# Reshaping a minibinder against a bacterial phosphatase domain

The starting design was a helical minibinder of 67 residues, set against a phosphotyrosine protein phosphatase I domain-containing protein from Bacillota.

Target sequence: MRVLFVCTGNTCRSPMAEGLLKEKIRLIGKNKEAIKVSSAGLITVDGLEASEYSIEALNDRGIDIREHRSRRLTVNMIEEADLILTMTRAHKIAVTMKSEKAIGKTYTLKEYVDDTELEMDIADPFGMDMDAYLYCAEEISKALDLVISKITGELI

Starting binder: MQEFFDELEEEIIEAMQNLDEEGLEELREELIEYMYENPDDEYVKLRYELYMEGFKEAKDRIEKRKQ

Computed backbone of the complex, before any changes:
């Protein structure tokens, strides 16, 4: 199963989502279905490092994303993904406008986990302080616990 | 509508690659004009939000590369 996270720049939010989900899958043990996790950005260039605050936020959780390099979202990435998780509704619409094959497999992260009484977007922490990145990482992490349960059938 | 945003995306990315801060601001103004001309289109509103995030991030990258 291929899970693709998408945000605007692939330097702040989606690298944290990628790192968090990879670690959560590693912790649930061997021989789960092969779950491949990646991320991309809608308006970016290839090869950028993750934000220093994103690196620090995940480092506080024992997760190293210093090797992350940004990728501009391509139609091939959309086609190869089994599930596409975006940070905002604006991202979701943009992804589905790039390829009709994205319809039916693209959700906002919060929409996918059925968080219907809360804001459906994960706000962009870019240009804000470290606390905003920590809040963002926590928000993503909580949603990803529910994502794991949904895609593996195991409660965590 | 989609053709406008496809071209805008490519031009923003070119401005980032060329460190063209002035060109980036001109593109931002084009989006604002487009939004003004299409005030009731929900897809335009959502694309506007995405592209405004993109402009903010692109501007910061250009500024950091010039330092």

All structures and binding effects here were computed, and none should be taken as an experimental finding.

Helices 1 and 3 of the binder formed the interface. Helix 1 lay along the target's I43–V45 loop and made salt bridges to target R72 and K98. Helix 3 ran from target A90 and I93, past T8, to F126. Each round applied swaps to the best design so far, called the parent sequence.

## Round 1: Y43M and E49F

In binder helix 3, Y43 rested on target I93 and E49 grazed target A90. In short, these swaps likely left binding unchanged, and the parent sequence stayed. M43 kept the I93 contact, suggesting that a ring was dispensable there, while F49 found no steady partner.

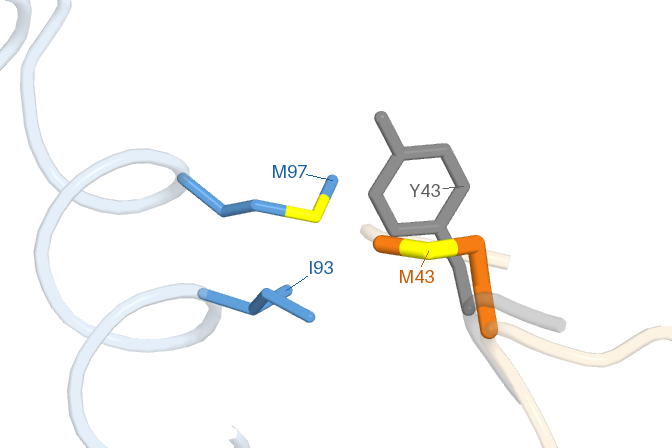
Y43M beside target I93 and M97, with the old side chain gray, the new one orange and target residues blue. Throughout, dashed lines are the polar contacts of just the one model drawn; a bond that most other predictions lack is treated as absent in the text.

## Round 2: E9M and Y51M

E9 in helix 1 formed salt bridges with target R72 and K98, and Y51 in helix 3 lay against target I43. The variant showed a predicted gain in affinity and became the parent sequence. M9 packed against target L42 and I43, and M51 stayed on I43. Covering this hydrophobic patch may have been worth more than the exposed salt bridges, though neither swap was tested alone.

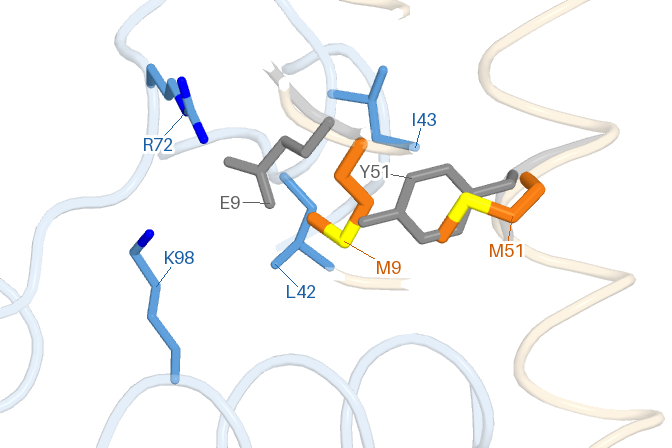
E9M and Y51M with target L42, I43, R72 and K98.

## Round 3: I12F, D40S, L46A and K56P

I12 touched target I43, L46 spanned target R89, A90 and I93, and K56 met target F126. The loop residue D40 had no steady contact. Modelled in complex, the variant seemed a much weaker binder and was dropped. F12 and P56 kept their partners, S40 had none, and A46 lost R89. Proline, which lacks a backbone NH, could have disturbed helix 3, but the other swaps may have contributed.

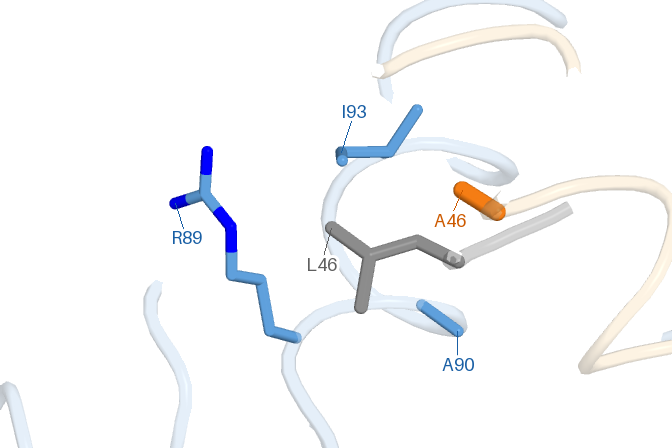
L46A with target R89, A90 and I93.

## Round 4: M35R and L50F

M35 in helix 2 made no lasting target contact, whereas L50 in helix 3 nestled among target T8, L42 and I43. The variant was predicted to bind far less strongly than the parent sequence and was discarded. R35 remained off the interface. F50 additionally reached target A90 and H91, but binder E53 no longer packed on T8, so the ring may have crowded the site.

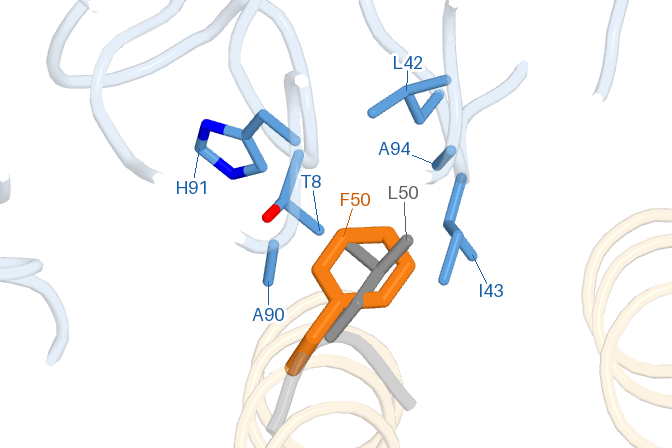
L50F among target T8, L42, I43, A90, H91 and A94.

## Round 5: I13V and R47M

I13 in helix 1 contacted target I43 and R72, while R47 in helix 3 only brushed target I93 and M97. Per the model, binding moved upward, and both swaps were carried forward. V13 kept both partners, and M47 settled against M97. An uncharged side chain plausibly suited that nonpolar surface better, although the swaps' contributions were not separated.

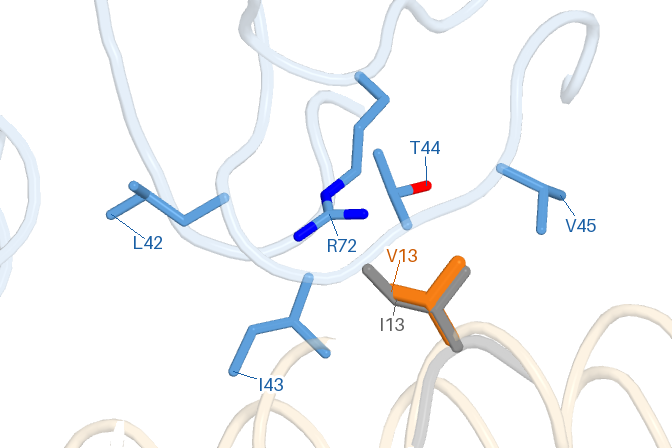
I13V with target L42, I43, T44, V45 and R72.

## Round 6: Q2A and E53R

Q2 lay on target M97. E53 hydrogen-bonded to target T8 and formed a salt bridge with target R13, despite sitting near the like-charged target D124. The variant underperformed the parent sequence in the prediction and was set aside. A2 nearly lost M97. R53 paired with D124, but gave up the hydrogen bond and brought positive charge near R13, probably a poor trade.

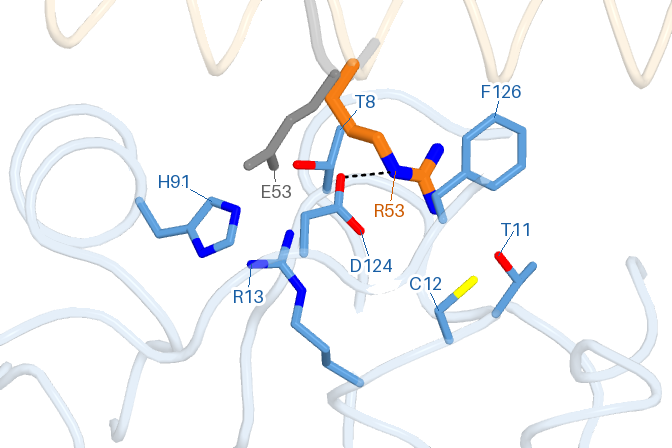
E53R with nearby target residues, including T8, R13, D124 and F126.

## Round 7: D6M and R61Y

D6 in helix 1 scarcely reached target M97, and R61 in helix 3 leaned on target V45 and L48. The result was likely better binding, making this the new parent sequence. M6 packed against target M97 and K98, Y61 kept V45 and L48, and binder M9 gained target A94. Both swaps removed a charge beside hydrophobic surface, and either could have helped.

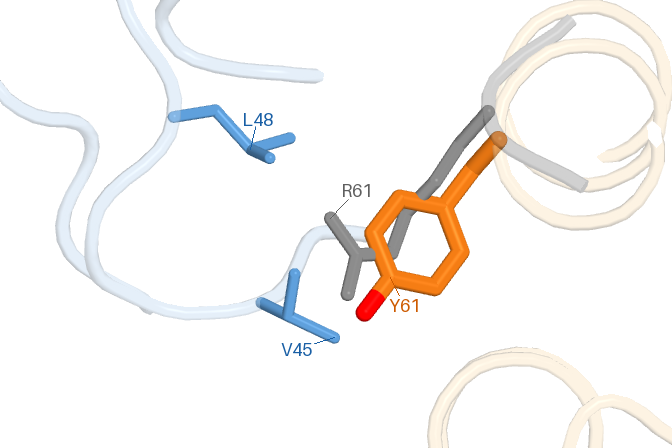
R61Y against target V45 and L48.

## Round 8: L50A and E57P

L50 contacted target T8, L42, I43 and A90, while E57 lay on target F126, close to the negative target D124. Against the target, the variant showed a large computed loss in affinity and was not kept. A50 retained only a faint touch on A90, and P57 still met F126. An emptied pocket was one plausible cause, and a proline-strained helix another.

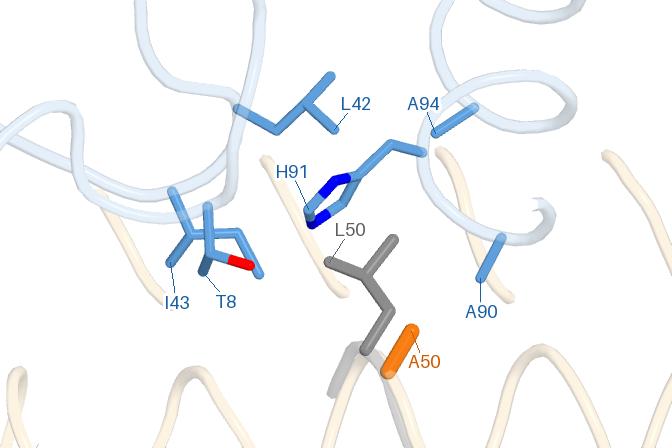
L50A among target T8, L42, I43, A90, H91 and A94.

## Round 9: E10A and D60Q

E10 made salt bridges with target R72 and K98, and D60 touched target F126. The modelled variant seemed no different as a binder, so the parent sequence stood. A10 lost the bridges and Q60 stayed on F126. Those ion pairs apparently added little, as is common where water competes for the charges.

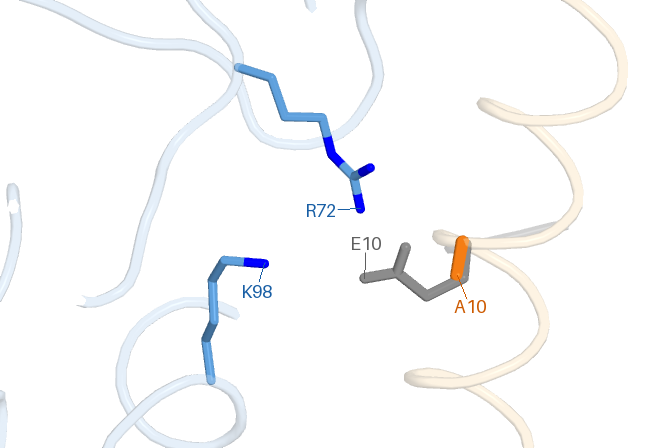
E10A with target R72 and K98.

## Round 10: I12M and G54Y

I12 packed against target I43, and G54 in helix 3 lay just within reach of target T8 and I43. The variant was expected to bind much less strongly and was dropped. M12 kept I43. Y54 contacted target T8, G9, I43 and T44 and hydrogen-bonded to the I43 backbone, but helix 1 lost contacts with target T44, A94 and K98. The bulky ring may have shifted the binder out of place.

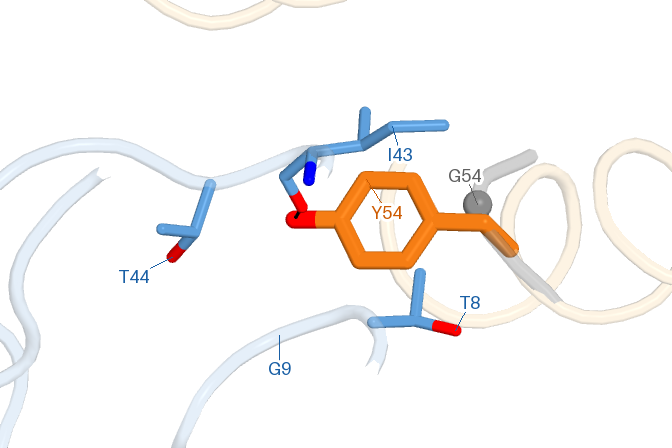
G54Y with target T8, G9, I43 and T44.

## Round 11: L50Y and R65Y

L50 sat among target T8, L42, I43 and A90, while R65, near the end of helix 3, skimmed target L48. Computed binding fell sharply, and the parent sequence remained. Y65 had no steady contact. Y50 extended to target H91 and A94, and binder E53 again lost its packing on T8, consistent with a ring being too large here.

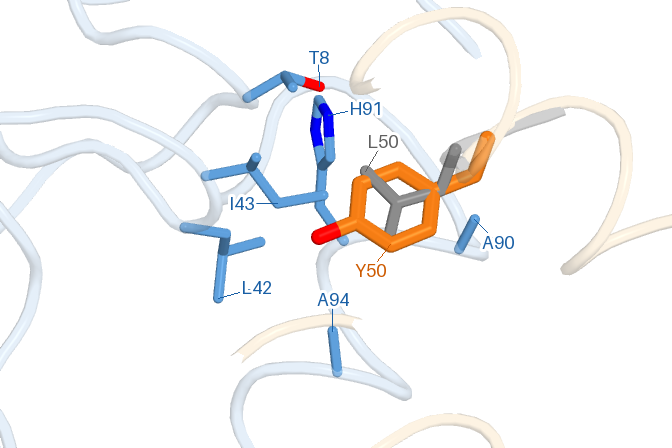
L50Y among target T8, L42, I43, A90, H91 and A94.

## Round 12: M9L and L50V

M9 linked target I43 and A94, and L50 occupied its site beside target T8, L42, I43 and A90. In the model, the variant fell short of the parent sequence and was discarded. L9 lost A94, and V50 touched only target A90 and H91. Both side chains were shorter than those they replaced, so lost reach was the likely cost.

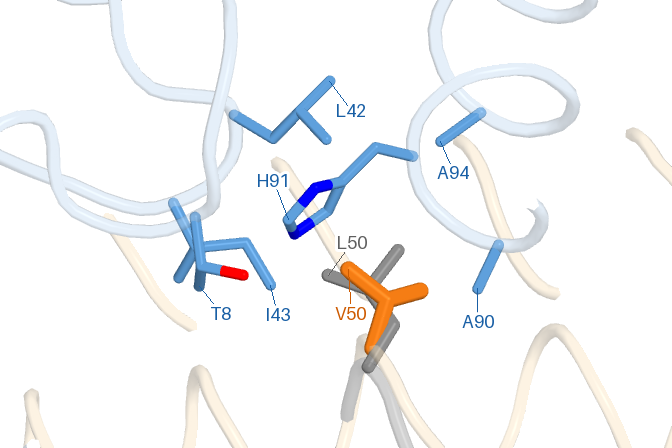
L50V among target T8, L42, I43, A90, H91 and A94.

## Round 13: Q2M, Q17M, K56M and E57L

Q2 touched target M97, Q17 grazed target V45, and K56 and E57 both met target F126. In brief, binding was likely unchanged, and the swaps were not kept. The methionines repeated the old contacts, while L57 moved to target G9. Extra hydrophobicity seemed to offer little where it found little new surface to cover.

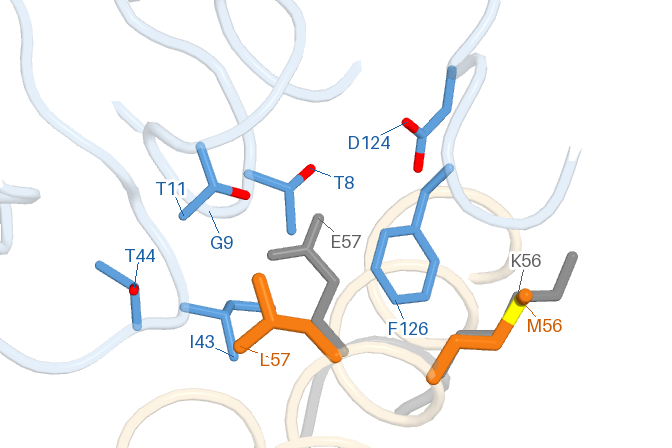
E57L and K56M with nearby target residues, including G9, D124 and F126.

## Round 14: I12W and K56Y

I12 rested on target I43 and K56 on target F126. The variant showed a predicted loss in affinity and was set aside. W12 and Y56 kept the same partners, so the contacts did not explain the decline.

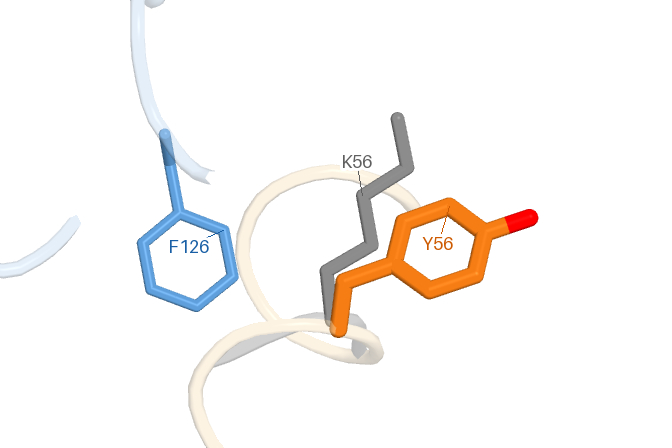
K56Y beside target F126.

## Round 15: E57P and D60N

E57 and D60 both lay against target F126, with E57 also near target D124. Modelled with the target, the variant seemed about as good a binder, leaving the parent sequence in place. P57 kept F126, while N60 almost lost it. Since proline was tolerated here, L50A became the likelier cause of the loss in round 8.

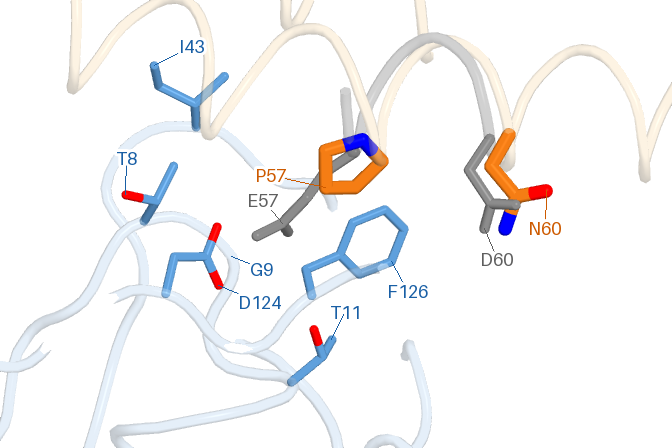
E57P and D60N with nearby target residues, including D124 and F126.

## Round 16: V13A and Y43F

V13 contacted target I43 and R72, and binder Y43 covered target I93 and M97. The variant was predicted to bind about as strongly as the parent sequence, which was retained. A13 kept only R72, while F43 held both its partners. Neither the valine's bulk nor the tyrosine's hydroxyl appeared essential.

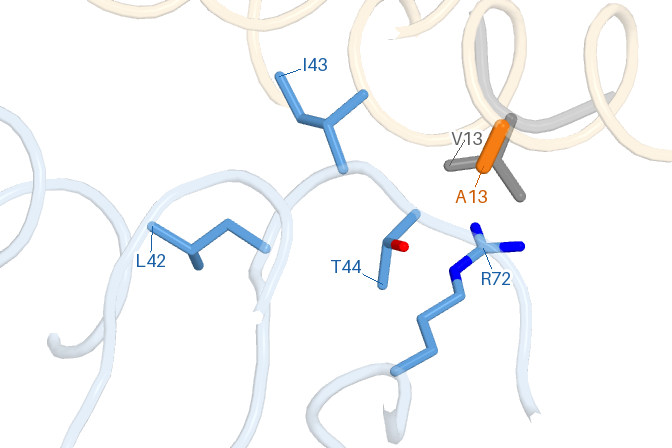
V13A with target L42, I43, T44 and R72.

## Round 17: E11K and G54A

E11 in helix 1 had no steady target contact, and G54 lightly touched target T8 and I43. Modelled binding moved neither up nor down, so neither swap was kept. K11 stayed off the interface. A54 packed on I43, while binder L50 lost target L42. There seemed to be room for a methyl group here, though apparently not for tyrosine.

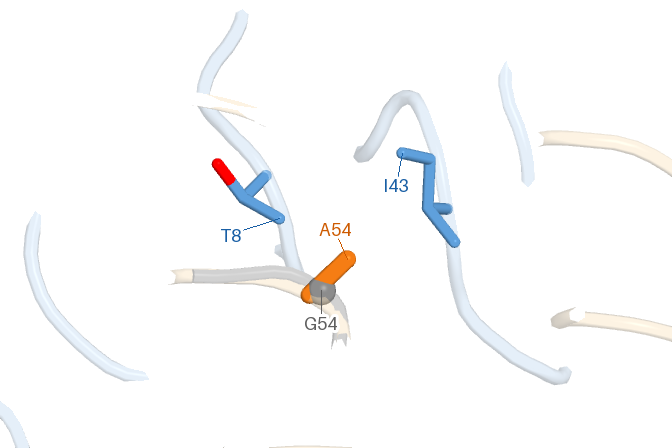
G54A with target T8 and I43.

## Round 18: Q2E, E10D, L31A and Y43F

Q2 touched target M97, E10 paired with target R72 and K98, and Y43 lay on target I93 and M97. L31 in helix 2 had no steady target contact. The variant outperformed the parent sequence in the prediction and replaced it. E2 and F43 kept their partners, D10 paired with R72 alone, and A31 stayed clear. Binder V13 gained target T44 and M47 gained target A90, hinting at a slight resettling, but no single swap could be credited.

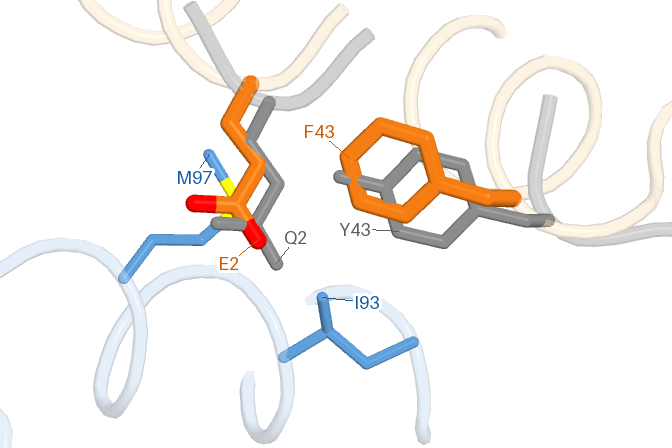
Y43F and Q2E with target I93 and M97.

## The final design and what the target favored

The round 18 variant was the best overall, with a confidently modelled interface and far better predicted binding than the start. It carried Q2E, D6M, E9M, E10D, I13V, L31A, Y43F, R47M, Y51M and R61Y.

Final binder: MEEFFMELMDEIVEAMQNLDEEGLEELREEAIEYMYENPDDEFVKLMYELMMEGFKEAKDYIEKRKQ

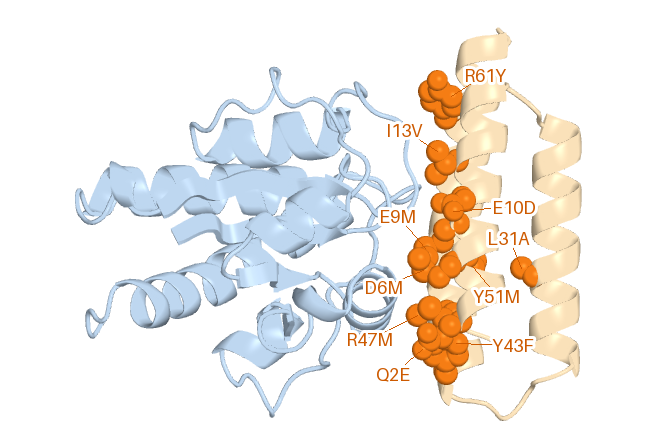
The final complex, with the target pale blue, the binder pale orange and side chains that differ from the start as orange spheres.

The predictions favored a hydrophobic interface built around target I43, which binder M9, I12, V13, L50 and M51 surrounded. Leucine fitted position 50 best, as every variant with a larger or smaller residue there fared worse. Methionines at binder positions 6, 9 and 47, together with F43, suited the target helix bearing A90, I93, A94 and M97, while M16 and Y61 covered target V45 and its neighbors.

Among polar contacts, the predictions favored keeping binder E53 with target T8 and R13. The salt bridges from binder positions 9 and 10 seemed expendable, and changes at 57 and 60 brought no predicted gain.

The changes to avoid, judging from swaps made in combination, were resizing L50, placing a bulky residue at 54 and reversing the charge at 53. Every variant that replaced I12 also fared worse, though that position was never isolated. Throughout, the predictions favored side chains that fitted the available space over those that merely touched more of the target.